# Minibinder mutations at the surface of a bacterial PAS domain protein

The target was a bacterial PAS domain S-box-containing protein.

Target sequence: MFQESAVGFIQKSSIGIHAVSPKGIIKYANQFELDILGYLEEEYVGHHVSEFQINDKCLNDMMEKLGEFKNLINYPSRVQGKNEIKYILYNSSVYEQGGEFIHTRCFGCEISQKVYEVLVEESAYLKG

Starting binder: SDEEEAKELFKKIMKLVDKLLKTSSPSAIQQAFVYQQAAIQLYRYVKNKKKLKKVFKIFIEELEDILEEAEKEENN

Predicted structure:
């Protein structure tokens, strides 16, 4: 019998999870994502995503796609952690109600720098 | 073929993940889940099989290093 609450399961999952408002504000992050990046909740939630995305062109591309209700599929990114840069593979979608953008659902899987470099090697845009 | 090679590398990744999940190292187990999730997602969605092979070979090297370190910790 499954004895964990749904919230507890999400908090301890082996994948980073966060939600971003239409204005770019991080509204939620699970504990696994906070642990990967090394932030306390108050250092991350409530802040704008631009504080953590290193490549502004990459961030703008992701925000434009999600704003058009397009999914991000295996989108490689460099993210500023508390003490070091982290490399995250994003899979994201938009939760909408009646055509209104409510927030993103962003799932992040940590990858190594070597893997990131292979994934982006043919895209100067992503290397940025 | 690149497709067949990528499939064999994926199988090897999954075997290494299985070995890591059987260790007593919490960090090795956590890393095994991360690699498993990444490998499944990339295998499903990456169409460029030459690129996929490059990534999977790196995964294997990284997983082998993690397994070696976890086994040293168990053996004192």

All structures and binding outcomes described here were predicted by computer, not measured.

## The middle of helices 2 and 3

The first variant combined Ser1Asp with Ile58Gly, and computed binding went down. Binder Ser1, in a loop, had made no steady contact, whereas Ile58 on helix 3 had rested against target Lys114 and Val115. The variant could not be placed with confidence. Glycine removes packing surface and destabilizes helices, making it the likelier cause.

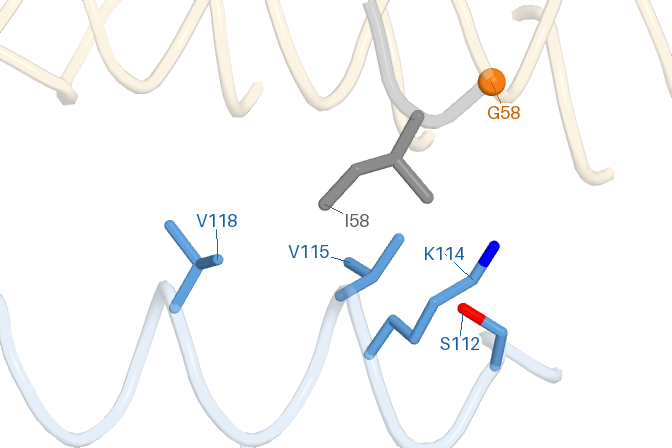
Ile58Gly near target Lys114 and Val115, with the old side chain in gray, the new residue in orange and target residues in blue. In every panel, a dashed line is a polar contact in that particular model; the text counts only contacts that most of the models share.

Gln37Leu with Glu62Val also lowered computed binding. In the parent, Gln37 on helix 2 lay against target Ile15, and Glu62 on helix 3 hydrogen-bonded to target Ser112. Valine's side chain cannot make that bond, though no reliable complex emerged to show what happened.

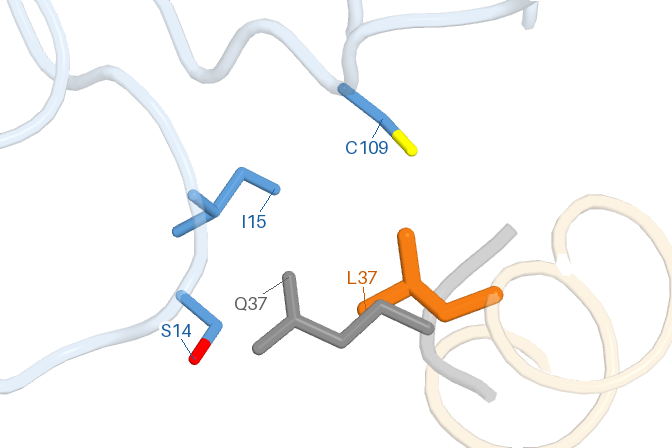
Gln37Leu beside target Ser14, Ile15 and Cys109.

With Gln37Tyr and Glu62Tyr, computed binding again fell below the starting design's, and the binder's placement was uncertain. The rings may have been too bulky for the spaces beside target Ile15 and Ser112.

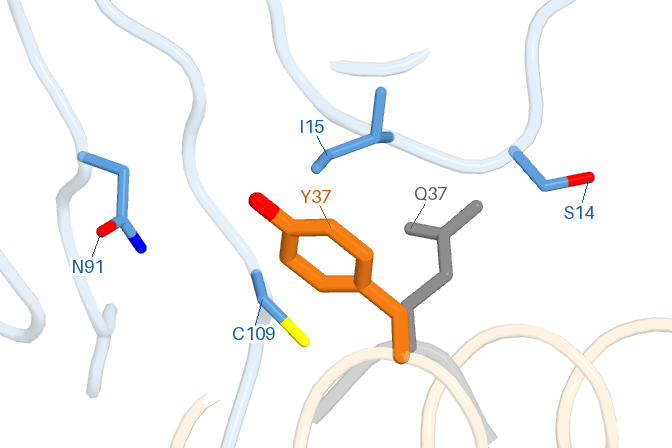
Gln37Tyr among target Ser14, Ile15, Asn91 and Cys109.

Gln37Asn with Gln41Ser sent computed binding sharply up. Binder Asn37 gave up the packing on target Ile15 and only grazed Ser14 and Cys109. One turn along, binder Ser41 kept the backbone hydrogen bond to target Asn74 and added another hydrogen bond to that residue. Shorter polar side chains may have let helix 2 seat better, but their contributions could not be separated. This variant became the parent.

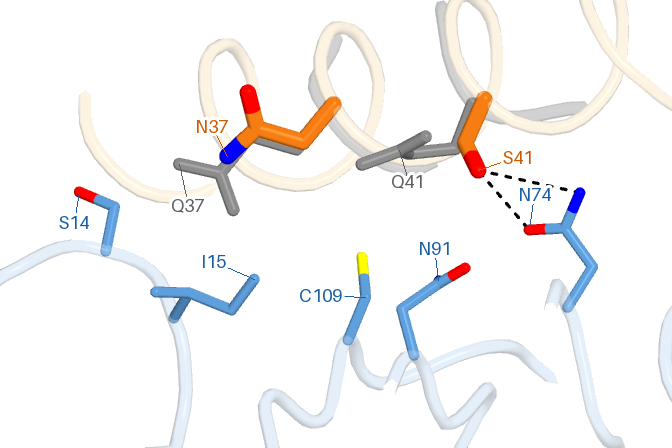
Gln37Asn and Gln41Ser with target Ser14, Ile15, Asn74 and Cys109.

Pairing Ser41Asp with Glu62Gln drove computed binding far down. The parent's residues had hydrogen-bonded to target Asn74 and Ser112, respectively, and the variant had no dependable pose. Adding a charge at the first site or removing one at the second could have upset those bonds.

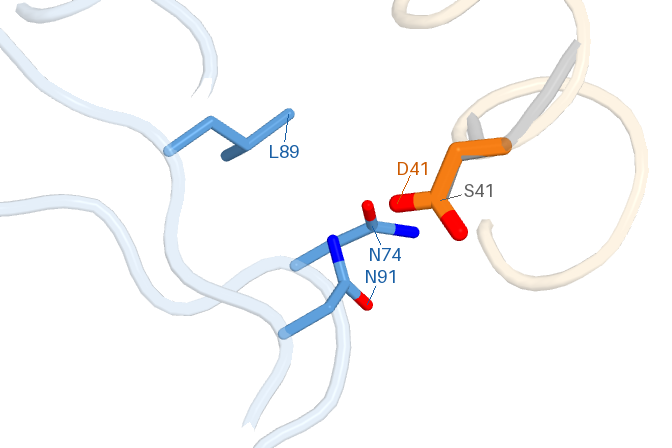
Ser41Asp, overlaid on the parent's pose, near target Asn74, Leu89 and Asn91.

## Along the flanks of the interface

After Tyr45Ala and Ile58Val, computed binding went down. Binder Ala45 lost the tyrosine's contact with target Ile73, while Val58 still met target Lys114 and Val115 and also reached Val118. The binder shifted, so that its Gln30 and Gln31 bonded to the target backbone at Ser14 and Glu110. Meanwhile its Ser41 lost the backbone bond to target Asn74, and its Leu42 left target Asn74 and Leu89. Those central losses probably outweighed the gains.

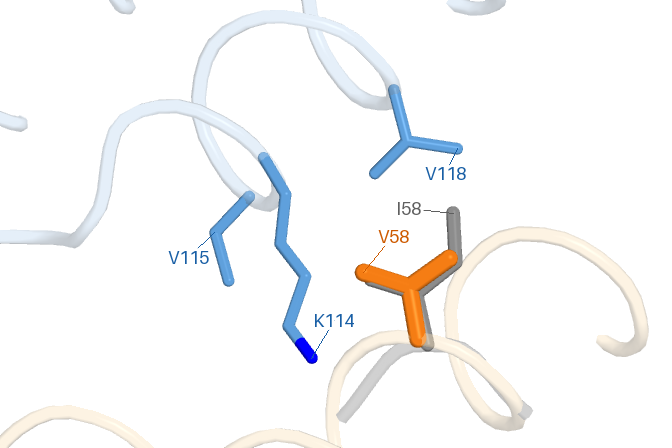
Ile58Val beside target Lys114, Val115 and Val118, with the parent overlaid on the new pose.

Gln30Met and Val34Lys left computed binding about level, so the parent stayed. Binder Met30 lost the glutamine's packing on target Phe32. Lys34, replacing a valine that had only brushed the surface, formed a salt bridge with target Glu110. The two effects may have cancelled.

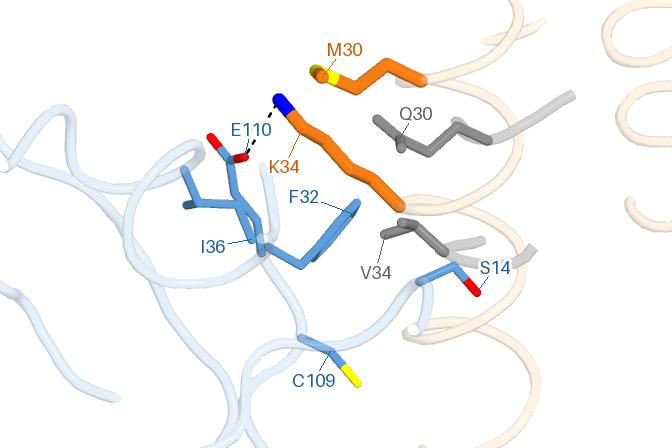
Val34Lys and Gln30Met near target Phe32 and Glu110.

The variant carrying Lys51Val and Glu62Gln showed a steep drop in computed binding. Binder Lys51 had packed against target Leu119, bonded to its backbone and formed a salt bridge with target Glu122. With the bond from binder Glu62 to target Ser112 also at risk, helix 3 may have loosened at two points, and no convincing complex was predicted.

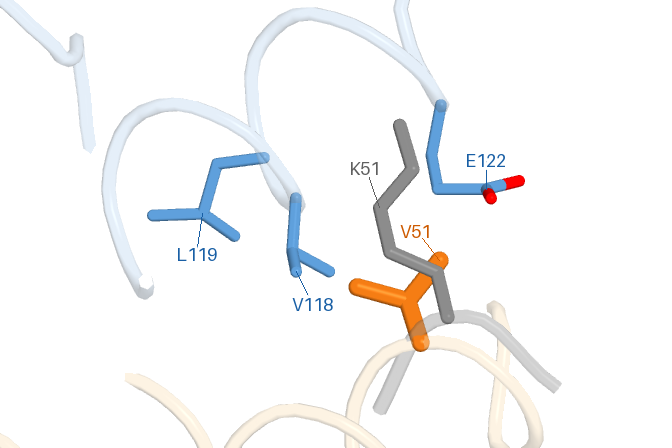
Lys51Val beside target Val118, Leu119 and Glu122.

Val34Leu with Ala38Pro made little difference to computed binding and was not kept. Binder Leu34 settled against target Phe32, and Pro38 against target Cys109 and Ile111, where the old residues had hardly touched. However, binder Gln30 lost its contact with target Phe32. That loss, or the strain of proline in a helix, may have offset the added packing.

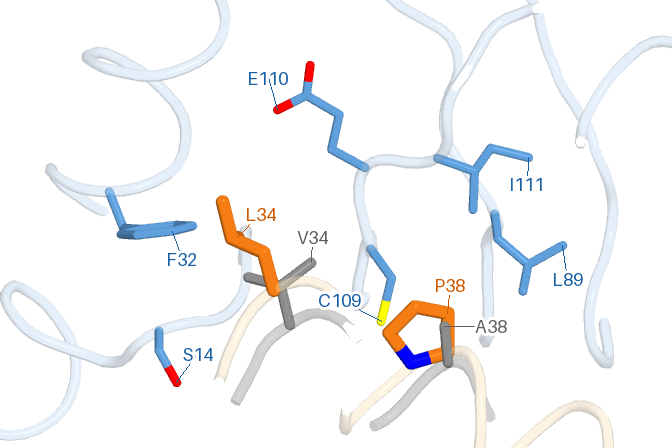
Val34Leu and Ala38Pro with target Phe32, Cys109 and Ile111.

## The center of helix 2 and the face of helix 3

When Ser41Thr was combined with Leu42Lys, computed binding went down heavily. Threonine added a methyl group where serine had bonded to target Asn74, and lysine put a charge where leucine had covered target Asn74 and Leu89. Either crowding or charge burial could explain why the binder found no clear position.

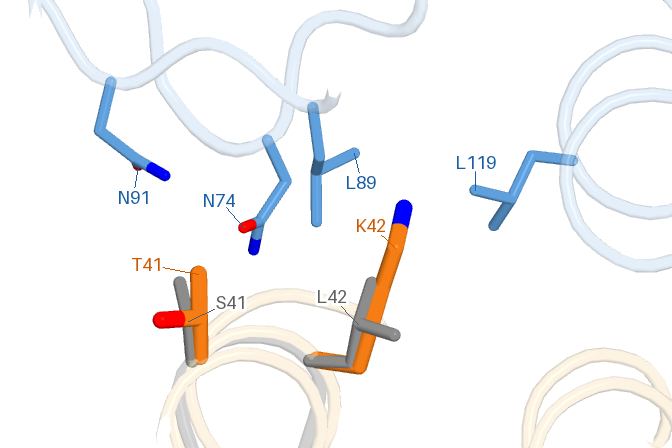
Ser41Thr and Leu42Lys, overlaid on the parent's pose, near target Asn74, Leu89 and Asn91.

Ser41Gln with Ile58Gly also cut computed binding severely. The first mutation removed the serine hydroxyl beside target Asn74, and the second removed the side chain covering target Lys114 and Val115. As with the earlier Gly58 variant, the docking was unreliable, and both mutations may have contributed.

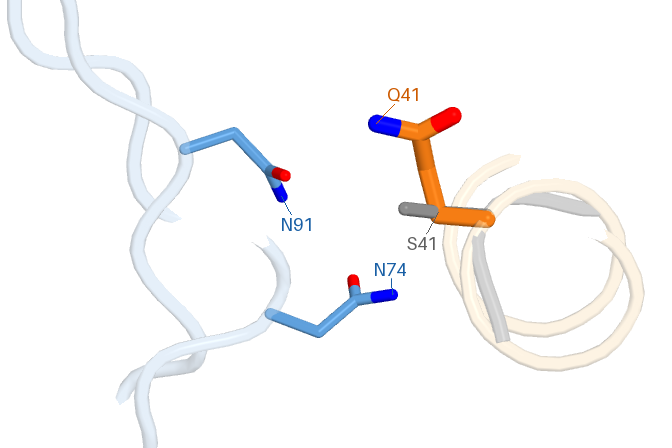
Ser41Gln, overlaid on the parent's pose, beside target Asn74 and Asn91.

Lys51Ile and Glu62Lys together took computed binding far below the parent's. Isoleucine could not keep the salt bridge to target Glu122, and lysine reversed the charge beside target Ser112. Like every variant that replaced binder Glu62, this one lacked a trustworthy pose.

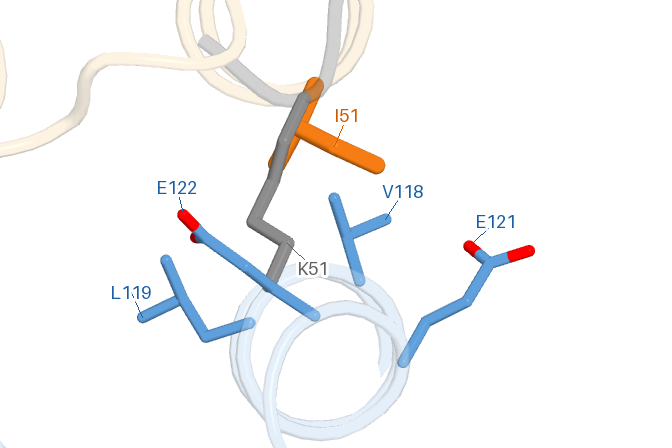
Lys51Ile near target Leu119, Glu121 and Glu122.

## The target's Phe32 patch and C-terminal helix

With Gln30Phe and Phe33Thr, computed binding fell steeply. Binder Phe30 lay against target Phe32, as glutamine had, but Thr33 scarcely reached target Ser14, which the old ring had covered. The lost packing at position 33 seemed the more likely cause.

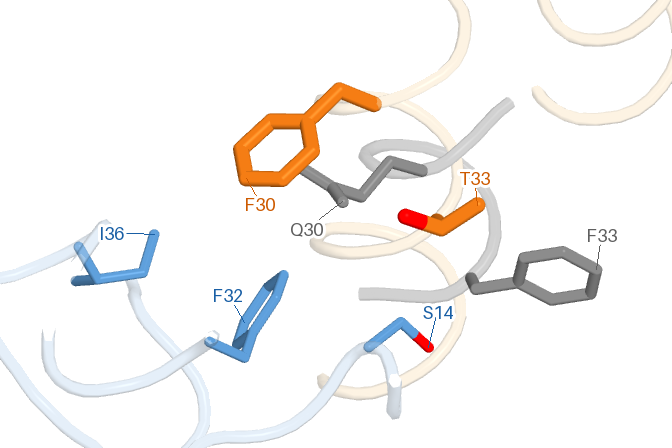
Gln30Phe and Phe33Thr beside target Ser14, Phe32 and Ile36.

Lys54Asn with Val55Leu brought a large decrease in computed binding. Binder Asn54 lost both the packing on target Val118 and the salt bridge to Glu121. Binder Leu55 kept the valine's partners, target Val115, Val118 and Leu119. Nearby, binder Lys51 gained contact with target Val118 but lost its bridge to Glu122. The missing charge pairs offered a plausible explanation, although leucine's bulk may also have mattered.

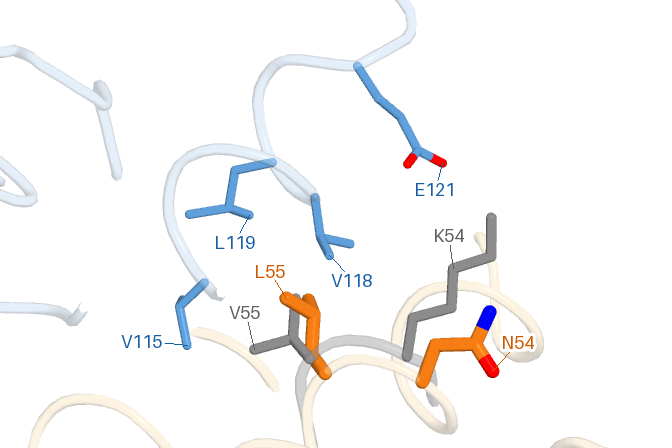
Val55Leu and Lys54Asn with target Val115, Val118, Leu119 and Glu121.

Val34Asn with Lys54Arg brought a large increase in computed binding. Where valine had made only glancing contact, binder Asn34 packed against target Phe32, Cys109 and Glu110 and hydrogen-bonded to the Glu110 backbone. Binder Arg54 held the bridge to target Glu121 without the packing on Val118.

Elsewhere, binder Phe33 reached target Phe32 and binder Asn37 packed against target Ile15 and Cys109, while binder Lys51 let go of target Leu119. A closer fit of helix 2 probably helped, though arginine's share was unknown. Both mutations were carried forward.

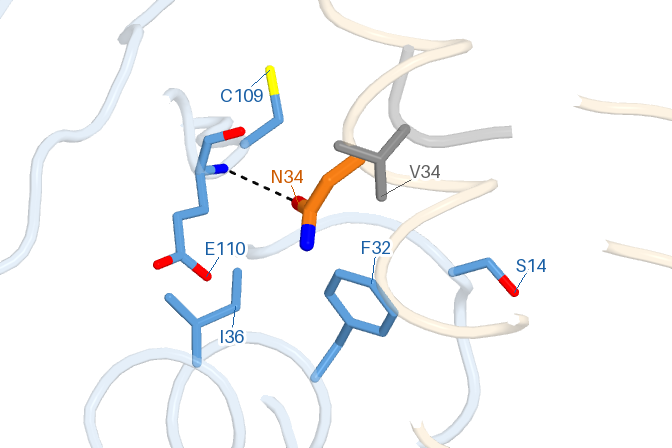
Val34Asn among target Phe32, Cys109 and Glu110.

On that parent, Gln30Phe and Phe59Met raised computed binding further. Binder Phe30 spread across target Phe32, Asp35 and Ile36, of which glutamine had reached only Phe32. Binder Met59 kept little of the old contact with target Val115, and binder Asn34 stopped packing on target Cys109. The ring's broader coverage plausibly explained the gain, this time with binder Phe33 intact and Asn34 present. This variant became the parent.

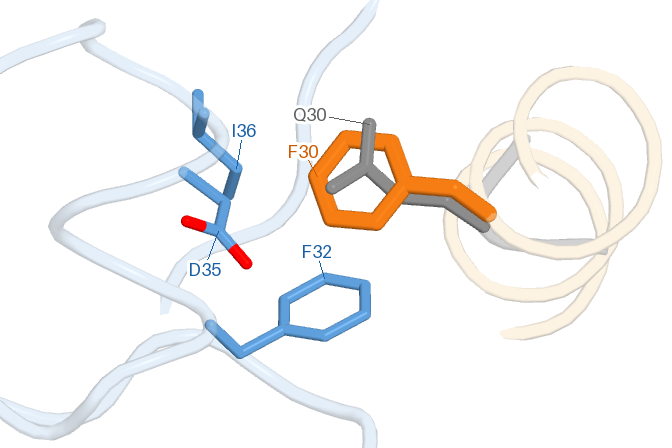
Gln30Phe beside target Phe32, Asp35 and Ile36.

Phe30His with Asn34Tyr pushed computed binding a long way down. The smaller, more polar His30 retained only target Phe32. Binder Tyr34 reached target Ile36 but lost the bond to the Glu110 backbone. Binder Asn37 and Leu42 also lost target Ile15 and Asn74, respectively, suggesting that helix 2 sat less snugly.

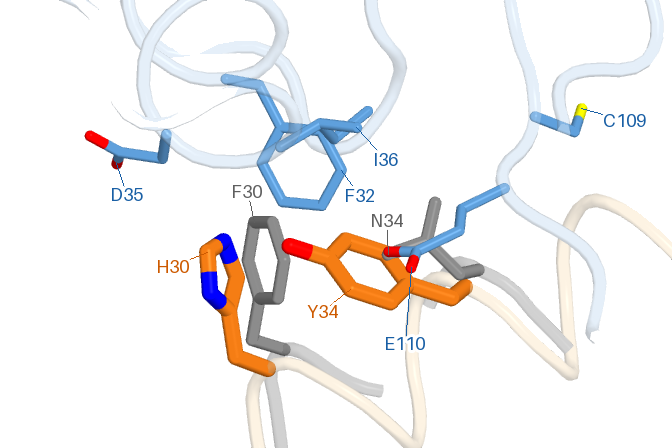
Asn34Tyr and Phe30His near target Phe32, Ile36 and Glu110.

After Tyr45Asp and Lys51Val, computed binding was essentially unchanged, and the parent was retained. Binder Asp45 still touched target Ile73, and Val51 packed against target Glu122 in place of the salt bridge. This tolerance hinted that Glu62Gln had driven the earlier drop seen with Lys51Val, although the parents differed.

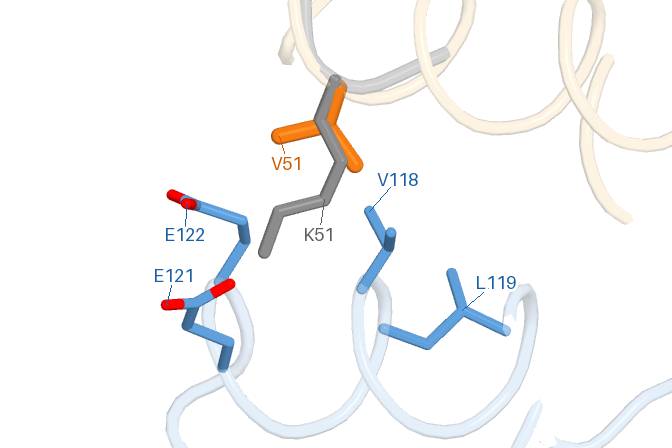
Lys51Val with target Val118, Leu119, Glu121 and Glu122.

## The whole interface

The best design carried Gln30Phe, Val34Asn, Gln37Asn, Gln41Ser, Lys54Arg and Phe59Met. Its computed binding was far above the start's, and its interface was predicted with confidence.

Final binder: SDEEEAKELFKKIMKLVDKLLKTSSPSAIFQAFNYQNAAISLYRYVKNKKKLKRVFKIMIEELEDILEEAEKEENN

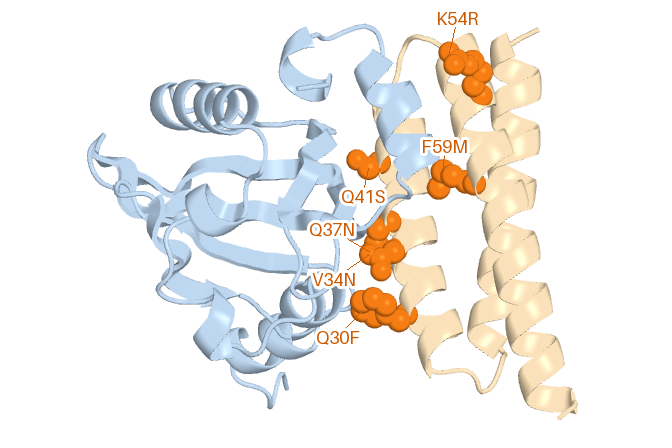
The final complex, with the target in pale blue, the binder in pale orange and side chains that differ from the start as orange spheres.

Because mutations came in pairs, the preferences at single positions remained inferences. On binder helix 2, the predictions favored aromatic Phe30 and Phe33 around target Phe32, followed by small polar side chains. In the final model, binder Asn34 and Asn37 bonded to the target backbone at Glu110 and Ser14, and binder Ser41 bonded to target Asn74 and Asn91. Hydrophobic Leu42 lay alongside, against target Asn74, Leu89 and Leu119.

On helix 3, the predictions favored aliphatic Val55 and Ile58 against the target helix around Val115, a positive residue at 54 facing target Glu121, and Glu62 bonded to target Ser112. Binder positions 45, 51 and 59 appeared more forgiving.

The predictions disfavored variants with leucine or tyrosine at binder position 37, larger or charged replacements for Ser41, lysine at 42 or glycine at 58. They also went against variants that gave up the ring at 33, the hydrogen bond from 34, the positive charge at 54 or the glutamate at 62.